# A minibinder on the helices of an Enterococcus endopeptidase

Let's begin with the surface our binder covers: a broad, mostly greasy stretch of helices, interrupted by an arginine and a glutamate that sit side by side. It belongs to a CPBP family intramembrane glutamic endopeptidase from Enterococcus, and our sequence may be just one domain of that protein.

Here is the target: RSPQNDSVVLFSVIVIAPIREELVYRYLFLSITDSNWLKLVYGLVSTGFFFYGHSFTYGGNLYAMTQVLFLTLATTYLYVKTNNILPAIMLHSSYNLFLLSLSIAQ

And here is the starting binder, 72 residues long: ERRRIKRRAIEILFRLFIRMMTSGGMSPDAKAMDYLAGGDDDGHYEYTEEDAEADRLTLEALRLVLELQAEQ

Co-folded model of the target and the binder:
Amino acid sequence: RSPQNDSVVLFSVIVIAPIREELVYRYLFLSITDSNWLKLVYGLVSTGFFFYGHSFTYGGNLYAMTQVLFLTLATTYLYVKTNNILPAIMLHSSYNLFLLSLSIAQ
Amino acid sequence: ERRRIKRRAIEILFRLFIRMMTSGGMSPDAKAMDYLAGGDDDGHYEYTEEDAEADRLTLEALRLVLELQAEQ
């Protein structure tokens, strides 16, 4: 483990990953239709994939899975309401920073 | 034009989605978080060229999406 590798990984987790996850789970699934009904359907599908990807990390921890659900609902709401992916990305980045801070302080 | 830009963004994002779904049961982002928190980092996570390529594609997709949002 090196300081240079830690810096790149930190940037990836706090900055790049929220960008990637919000673009994939919100923009990709929700921007392809103008129908509010299809946005609901695709949003549910997207939420399912998001939880699947995180279930291996947080499975068995109801608090973490509940936080992930809340994050998903909040970021989806922000994207749909503002038509702007940046608020969703910023919330997600803040959440990841919060999680990392808690993990370090343990 | 907007249609070409959106098509490129969707192509990138779908590629990234498939990568995320095929990453062996733990998302690359979750692996990175565990590494930073002092978890098992001795052979379970290392920042690879594949990770760097995914990050470059992510930033390109972000640029395209922000461009589309600015033109609406």

The binder's first helix lays I10, L13, F17 and M20 along the target's L23 to F29. Its second sets M33 and L36 against the target's V13 and L100. Its third follows the target's I16 and I19, with binder D55 and T58 making polar bonds to target R20.

Every structure you hear about, and every gain, loss or tie, is a computational estimate rather than a measurement. At each step, a script makes changes to the best design so far, which we call the parent.

## A32L and G38E

A first look at A32L with G38E: the pair seems neutral for predicted binding. On the binder's second helix, A32 touches target V13, and the longer leucine reaches V9 and S12 as well. In the following loop, the glutamate loses the glycine's faint contact with target R1. The wider reach brings no net benefit, so we keep the parent.

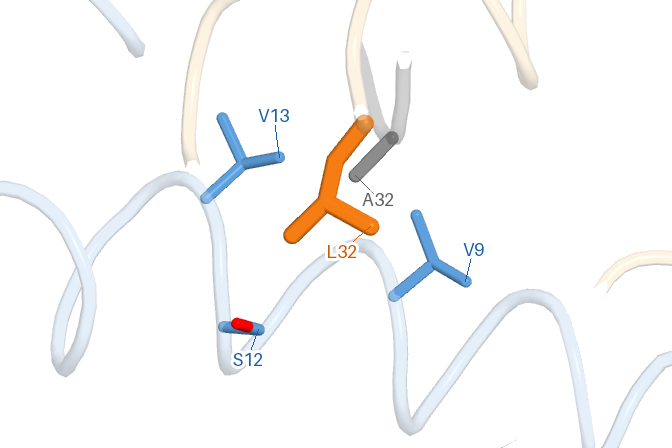
A32L beside target V9, S12 and V13, with the old side chain in gray, the new one in orange and the target's residues in blue. The close-ups each come from a single predicted structure, whose polar contacts are dashed; some don't hold up in repeat predictions, and the text doesn't count them.

## D34Q

The D34Q variant should bind about as well as the parent. Neither residue at this second-helix position holds on to the target, which may be why removing the charge matters so little. The parent stays.

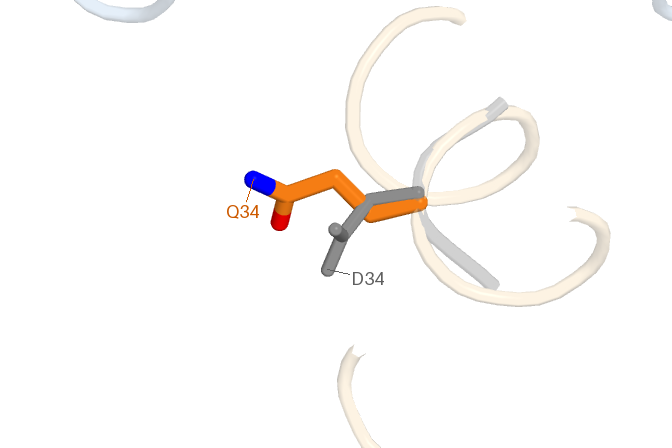
D34Q, with no target residue near enough to be drawn.

## I10L, L13K, F14L and L59T

Compared with the parent, I10L, L13K, F14L and L59T give looser predicted binding. Binder position 10 lets go of target Y27 and only grazes L28, while L14 moves onto L28. On the third helix, T59 largely withdraws from target I16, and back on the first, K6 loses its hydrogen bond to target S31.

Now look at binder K13. It keeps the leucine's neighbors, target L23, Y27 and L28, but brings a charge among them. That is a plausible cost, though we can't separate it from the other changes. We drop all four.

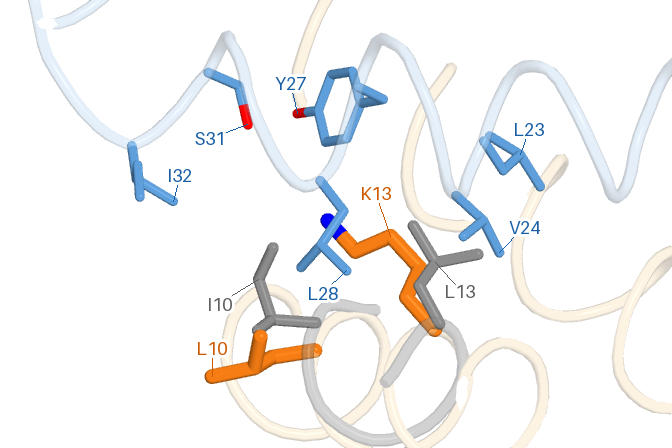
L13K and I10L, with target L23, V24, Y27, L28, S31 and I32.

## I10T and Y35S

On a quick reading, I10T with Y35S leaves predicted binding about level. The binder's threonine gives up most of the contact with target Y27 and L28. The serine gives up everything the tyrosine does, including hydrogen bonds to target N5 and D6. New contacts may compensate, such as binder Y45 bonding through its backbone to target N5. The parent stays.

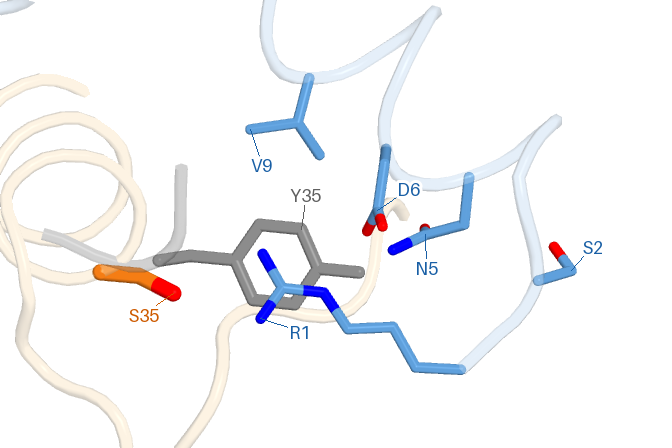
Y35S, with target R1, S2, N5, D6 and V9.

## F17L, G25F, A30H and L59M

The variant with F17L, G25F, A30H and L59M is expected to match the parent. Shrinking binder F17 loses target Y25 and F49, keeps V24 and F29, and adds L28. Meanwhile the new loop phenylalanine lands on target F49 and Y52, so one ring may be covering for another. Binder H30 adds target Y58, and M59 leaves target I16 to brush I19. Nothing is carried forward.

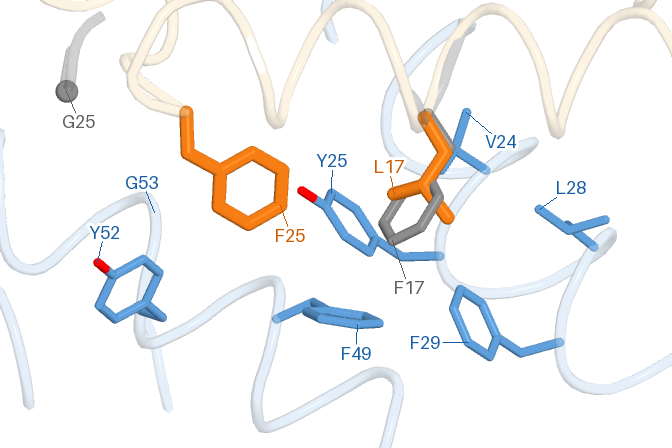
F17L and G25F, with target V24, Y25, L28, F29, F49, Y52 and G53.

## A37L

A37L, set against the parent, produces tighter predicted binding. The alanine on the binder's second helix only skims target S103, whereas leucine reaches target L100, extending the greasy patch made by binder M33 and L36. Nearby, binder S27 settles on target G53, and binder A30 shifts from target T57 to H54.

This is a single change, so we can credit it, and the likely reason is that leucine covers hydrophobic surface that alanine leaves open. It becomes our parent.

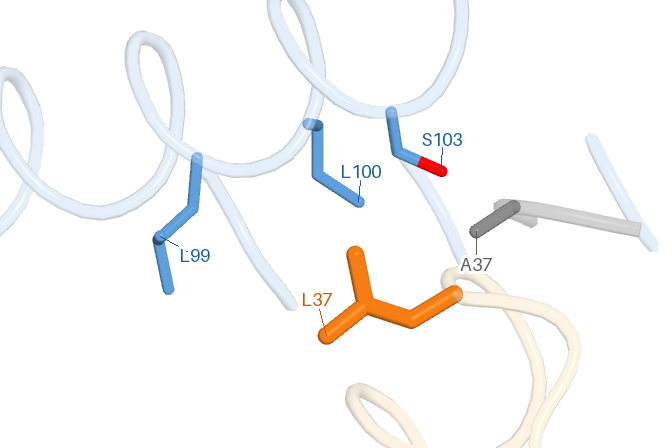
A37L, with target L99, L100 and S103.

## M26G, H44E, E46V and E67Q

Our quick take on M26G, H44E, E46V and E67Q: they appear to help predicted binding. In the binder's loops, glycine gives up the methionine's hold on target F56, E44 just reaches target R1, and position 46 still only brushes target N5. Position 67, on the third helix, stays clear of the target. Elsewhere, binder D34 picks up target T57.

These contacts don't explain the gain. Glycine might let the loop turn more easily, but no change is tested alone. All four go into the new parent.

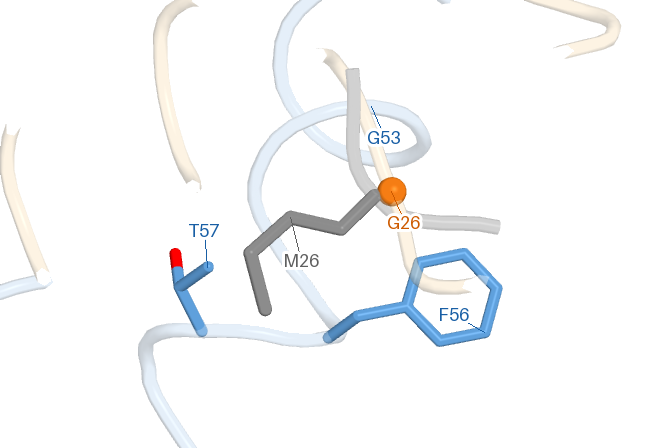
M26G, with target G53, F56 and T57.

## Y45F and L62Q

The Y45F and L62Q variant should bind much as the parent does. Binder loop residue 45 still rests on target V9 and bonds through its backbone to N5, neither of which needs a hydroxyl. On the third helix, glutamine keeps the leucine's contact with target I19. We stay with the parent.

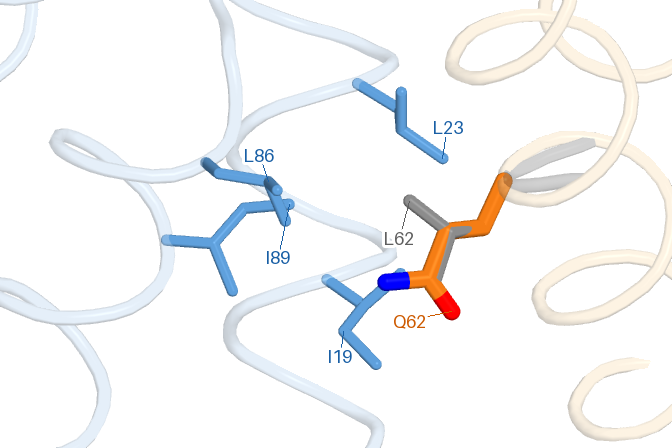
L62Q, with target I19, L23, L86 and I89.

## G25R, L37K, Y45N and V46L

Relative to the parent, G25R, L37K, Y45N and V46L produce much looser predicted binding. Lysine at binder position 37 abandons target L100, and asparagine at 45 loses both target V9 and the backbone bond to N5. Binder R25 and L46 find no lasting partner.

So two hydrophobic contacts disappear together, which probably matters, although we can't divide the loss among the changes. This variant is discarded.

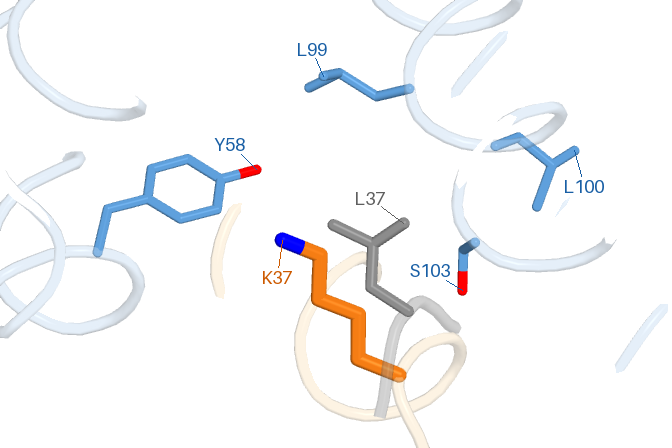
L37K, with target Y58, L99, L100 and S103.

## L16S and A54I

At a glance, L16S with A54I seems to make no difference to predicted binding. On the binder's first helix, serine retreats from target R20, where the leucine rests. On the third, isoleucine grazes that arginine just as alanine does. The leucine's contact looks dispensable, at least in this pairing, and the parent stands.

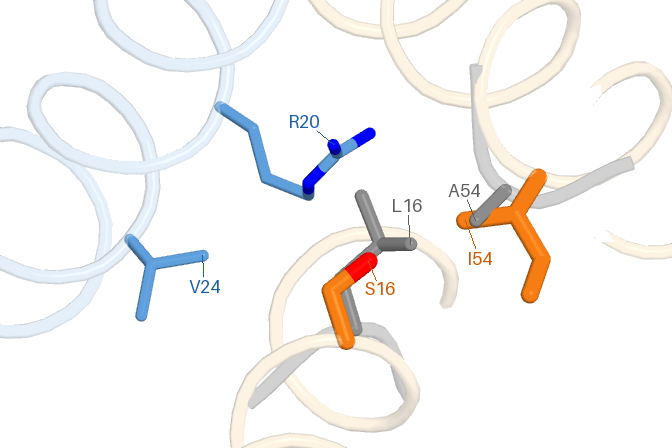
L16S and A54I, with target R20 and V24.

## D29P and L37H

The variant carrying D29P and L37H should bind less tightly than the parent. Binder D29, on the second helix, has a salt bridge to target R20, though it also sits near the like charge of E21. Proline removes both and lies against target N96 and L99 instead. Binder H37 loses target L100, and binder S27 loses its backbone bond to target G53.

Once again a more polar residue at 37 accompanies a loss, but the missing salt bridge could matter as much. We keep the parent.

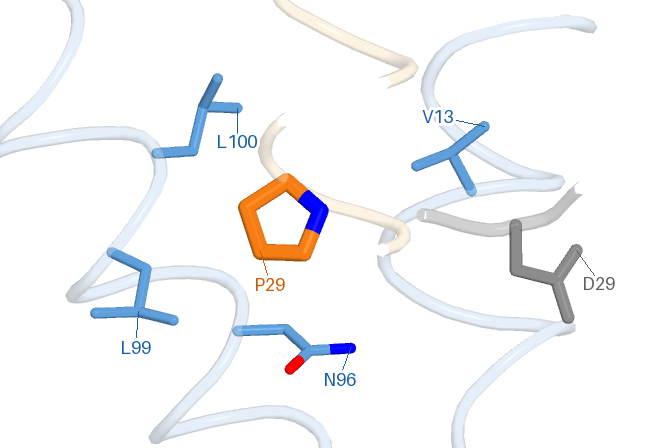
D29P, with the old binder laid onto the new pose, beside target V13, N96, L99 and L100.

## A32V, M33Q, Y47R and L62A

Next to the parent, A32V, M33Q, Y47R and L62A yield weaker computed binding. Binder V32 firms up contact with target V13, but Q33 leaves the methionine's place among target V13, N96 and L100 for H54. Binder R47 keeps target V8 while its backbone bond moves from N5 to Q4, and A62 scarcely reaches target I19.

My inference is that lost hydrophobic contact at 33 and 62 outweighs the valine's gain, though neither is isolated. We pass these over.

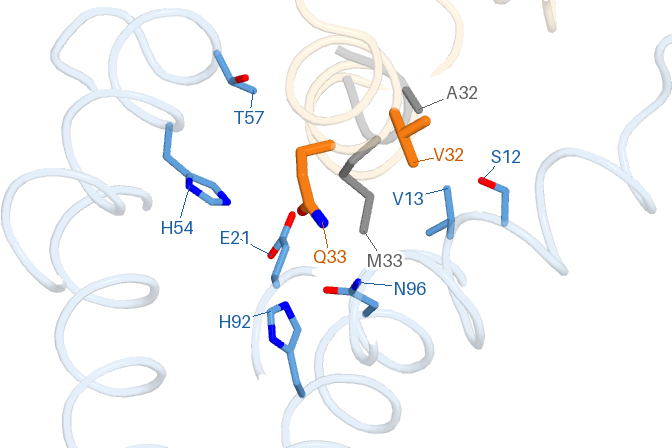
M33Q and A32V, with target S12, V13, E21, H54, T57, H92 and N96.

## F14K

A quick look at F14K suggests no shift in predicted binding. Ring or lysine, this first-helix residue only brushes target L28, so the charge can presumably point away from the interface. The parent is unchanged.

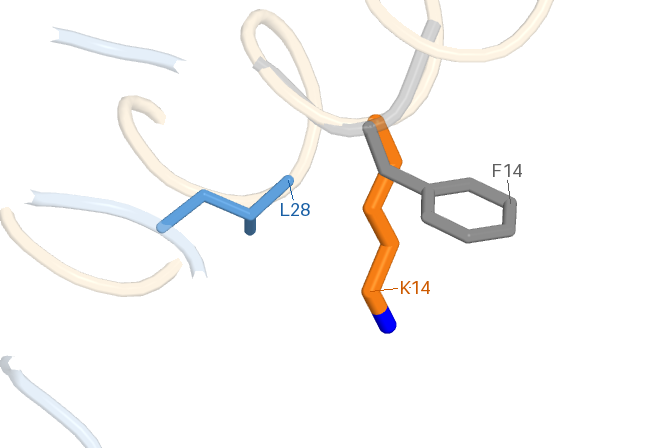
F14K, with target L28.

## K31M and L66V

The K31M and L66V variant is expected to hold the target less tightly than the parent. Binder position 31 still grazes target T57, and valine on the third helix still meets target L86. Farther off, binder F17 loses target Y25, and the loop around binder S27 rearranges its hydrogen bonds. The contacts at the changed positions offer no clear explanation. We keep the parent.

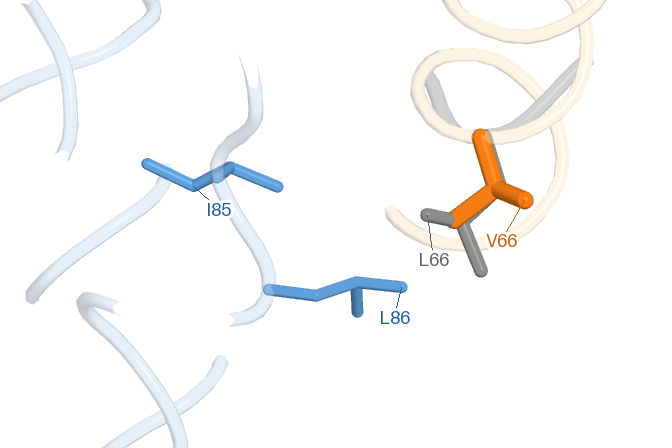
L66V, with target I85 and L86.

## K31R and D34Q

K31R with D34Q produces predicted binding equivalent to the parent's. The binder's arginine keeps the lysine's charge and its slight contact with target T57. In this parent, binder D34 rests on T57, and glutamine loosens that to a light touch on T57 and Y58. Both positions seem peripheral, and neither change is kept here.

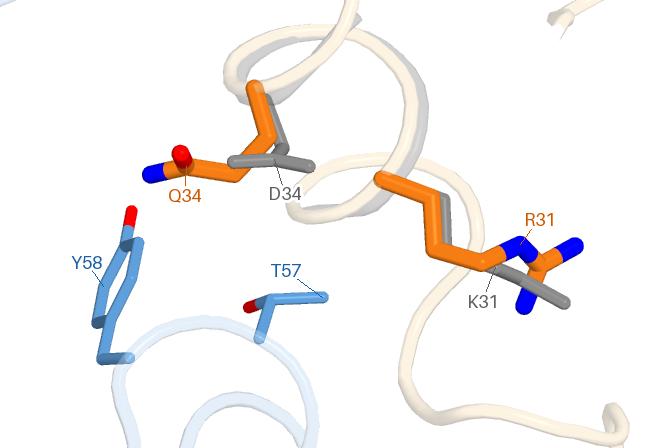
D34Q and K31R, with target T57 and Y58.

## T58N and L68D

The short version for T58N with L68D: they appear to hurt predicted binding a great deal. Binder T58, on the third helix, nestles among target I16, I19 and R20 and hydrogen-bonds to the arginine. Asparagine stays beside I19 and R20 but redirects its bond to the backbone of I16. Binder D68 gains a hydrogen bond to target Y27, which the leucine only skims.

Notice that new hydrogen bonds don't guarantee a gain. Losing threonine's fit could be costly, and so could placing a charge by a greasy surface. Both changes are dropped.

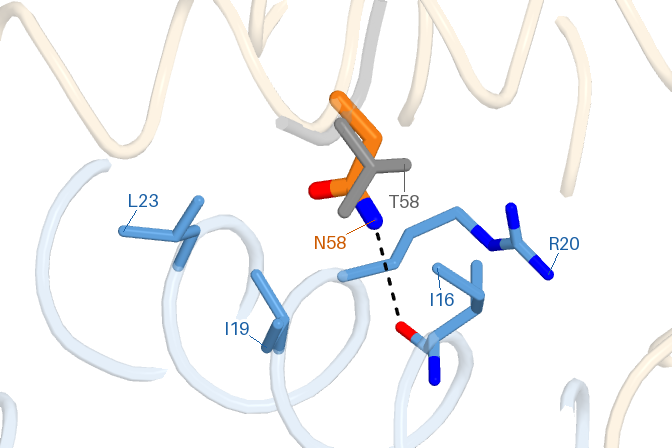
T58N, with target I16, I19, R20 and L23.

## K31R and D41P

The K31R and D41P variant should bind more tightly than the parent. Binder R31 only grazes target T57, as lysine does, and loop position 41 has no lasting target contact before or after, so contacts don't account for this. Since K31R comes out neutral alongside D34Q, we might suspect that proline steadies the loop, but it is never tried alone. We carry both forward.

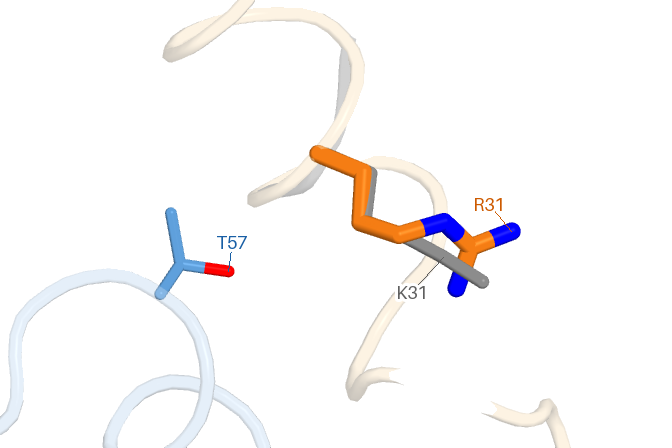
K31R, with target T57.

## What this target wants

That gives us our best design, with M26G, K31R, A37L, D41P, H44E, E46V and E67Q. It is predicted to bind far better than the start, and its modelled interface is a confident one.

Here is its sequence: ERRRIKRRAIEILFRLFIRMMTSGGGSPDARAMDYLLGGDPDGEYVYTEEDAEADRLTLEALRLVLQLQAEQ

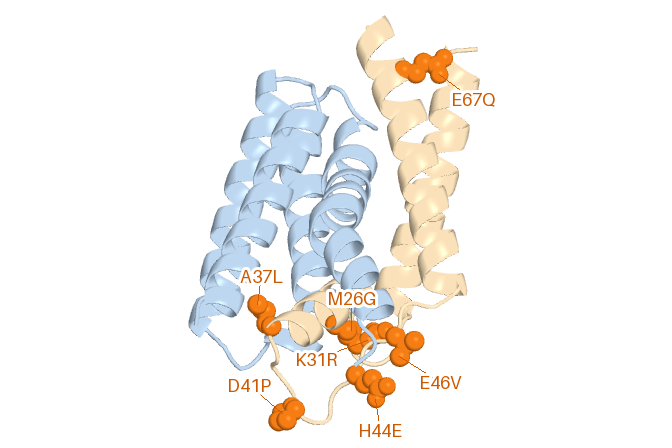
The whole final complex, with the target in pale blue, the binder in pale orange and side chains that differ from the start as orange spheres.

The predictions favor hydrophobic side chains along all three binder helices. On the first, L13, F17 and M20 cover the target's L23 to F29. On the second, M33, L36 and L37 gather around target L100, and leucine at 37 is the one gain we can assign to a single change. On the third, L62, V65 and L66 meet target I19, L23 and L86, while in the loop, an aromatic ring at binder 45 suits target V9.

Around target R20, they favor keeping the binder's polar partners: D29 and D55 for salt bridges, and T58 for its hydrogen bond. Binder positions 14 and 34 look tolerant, and loop changes deserve a try even where they touch little.

What they discourage is charged or polar residues at binder 13, 33 and 37, and the pairing of asparagine at 58 with aspartate at 68. Each of those warnings comes from changes made together, so treat them as leads to test one at a time.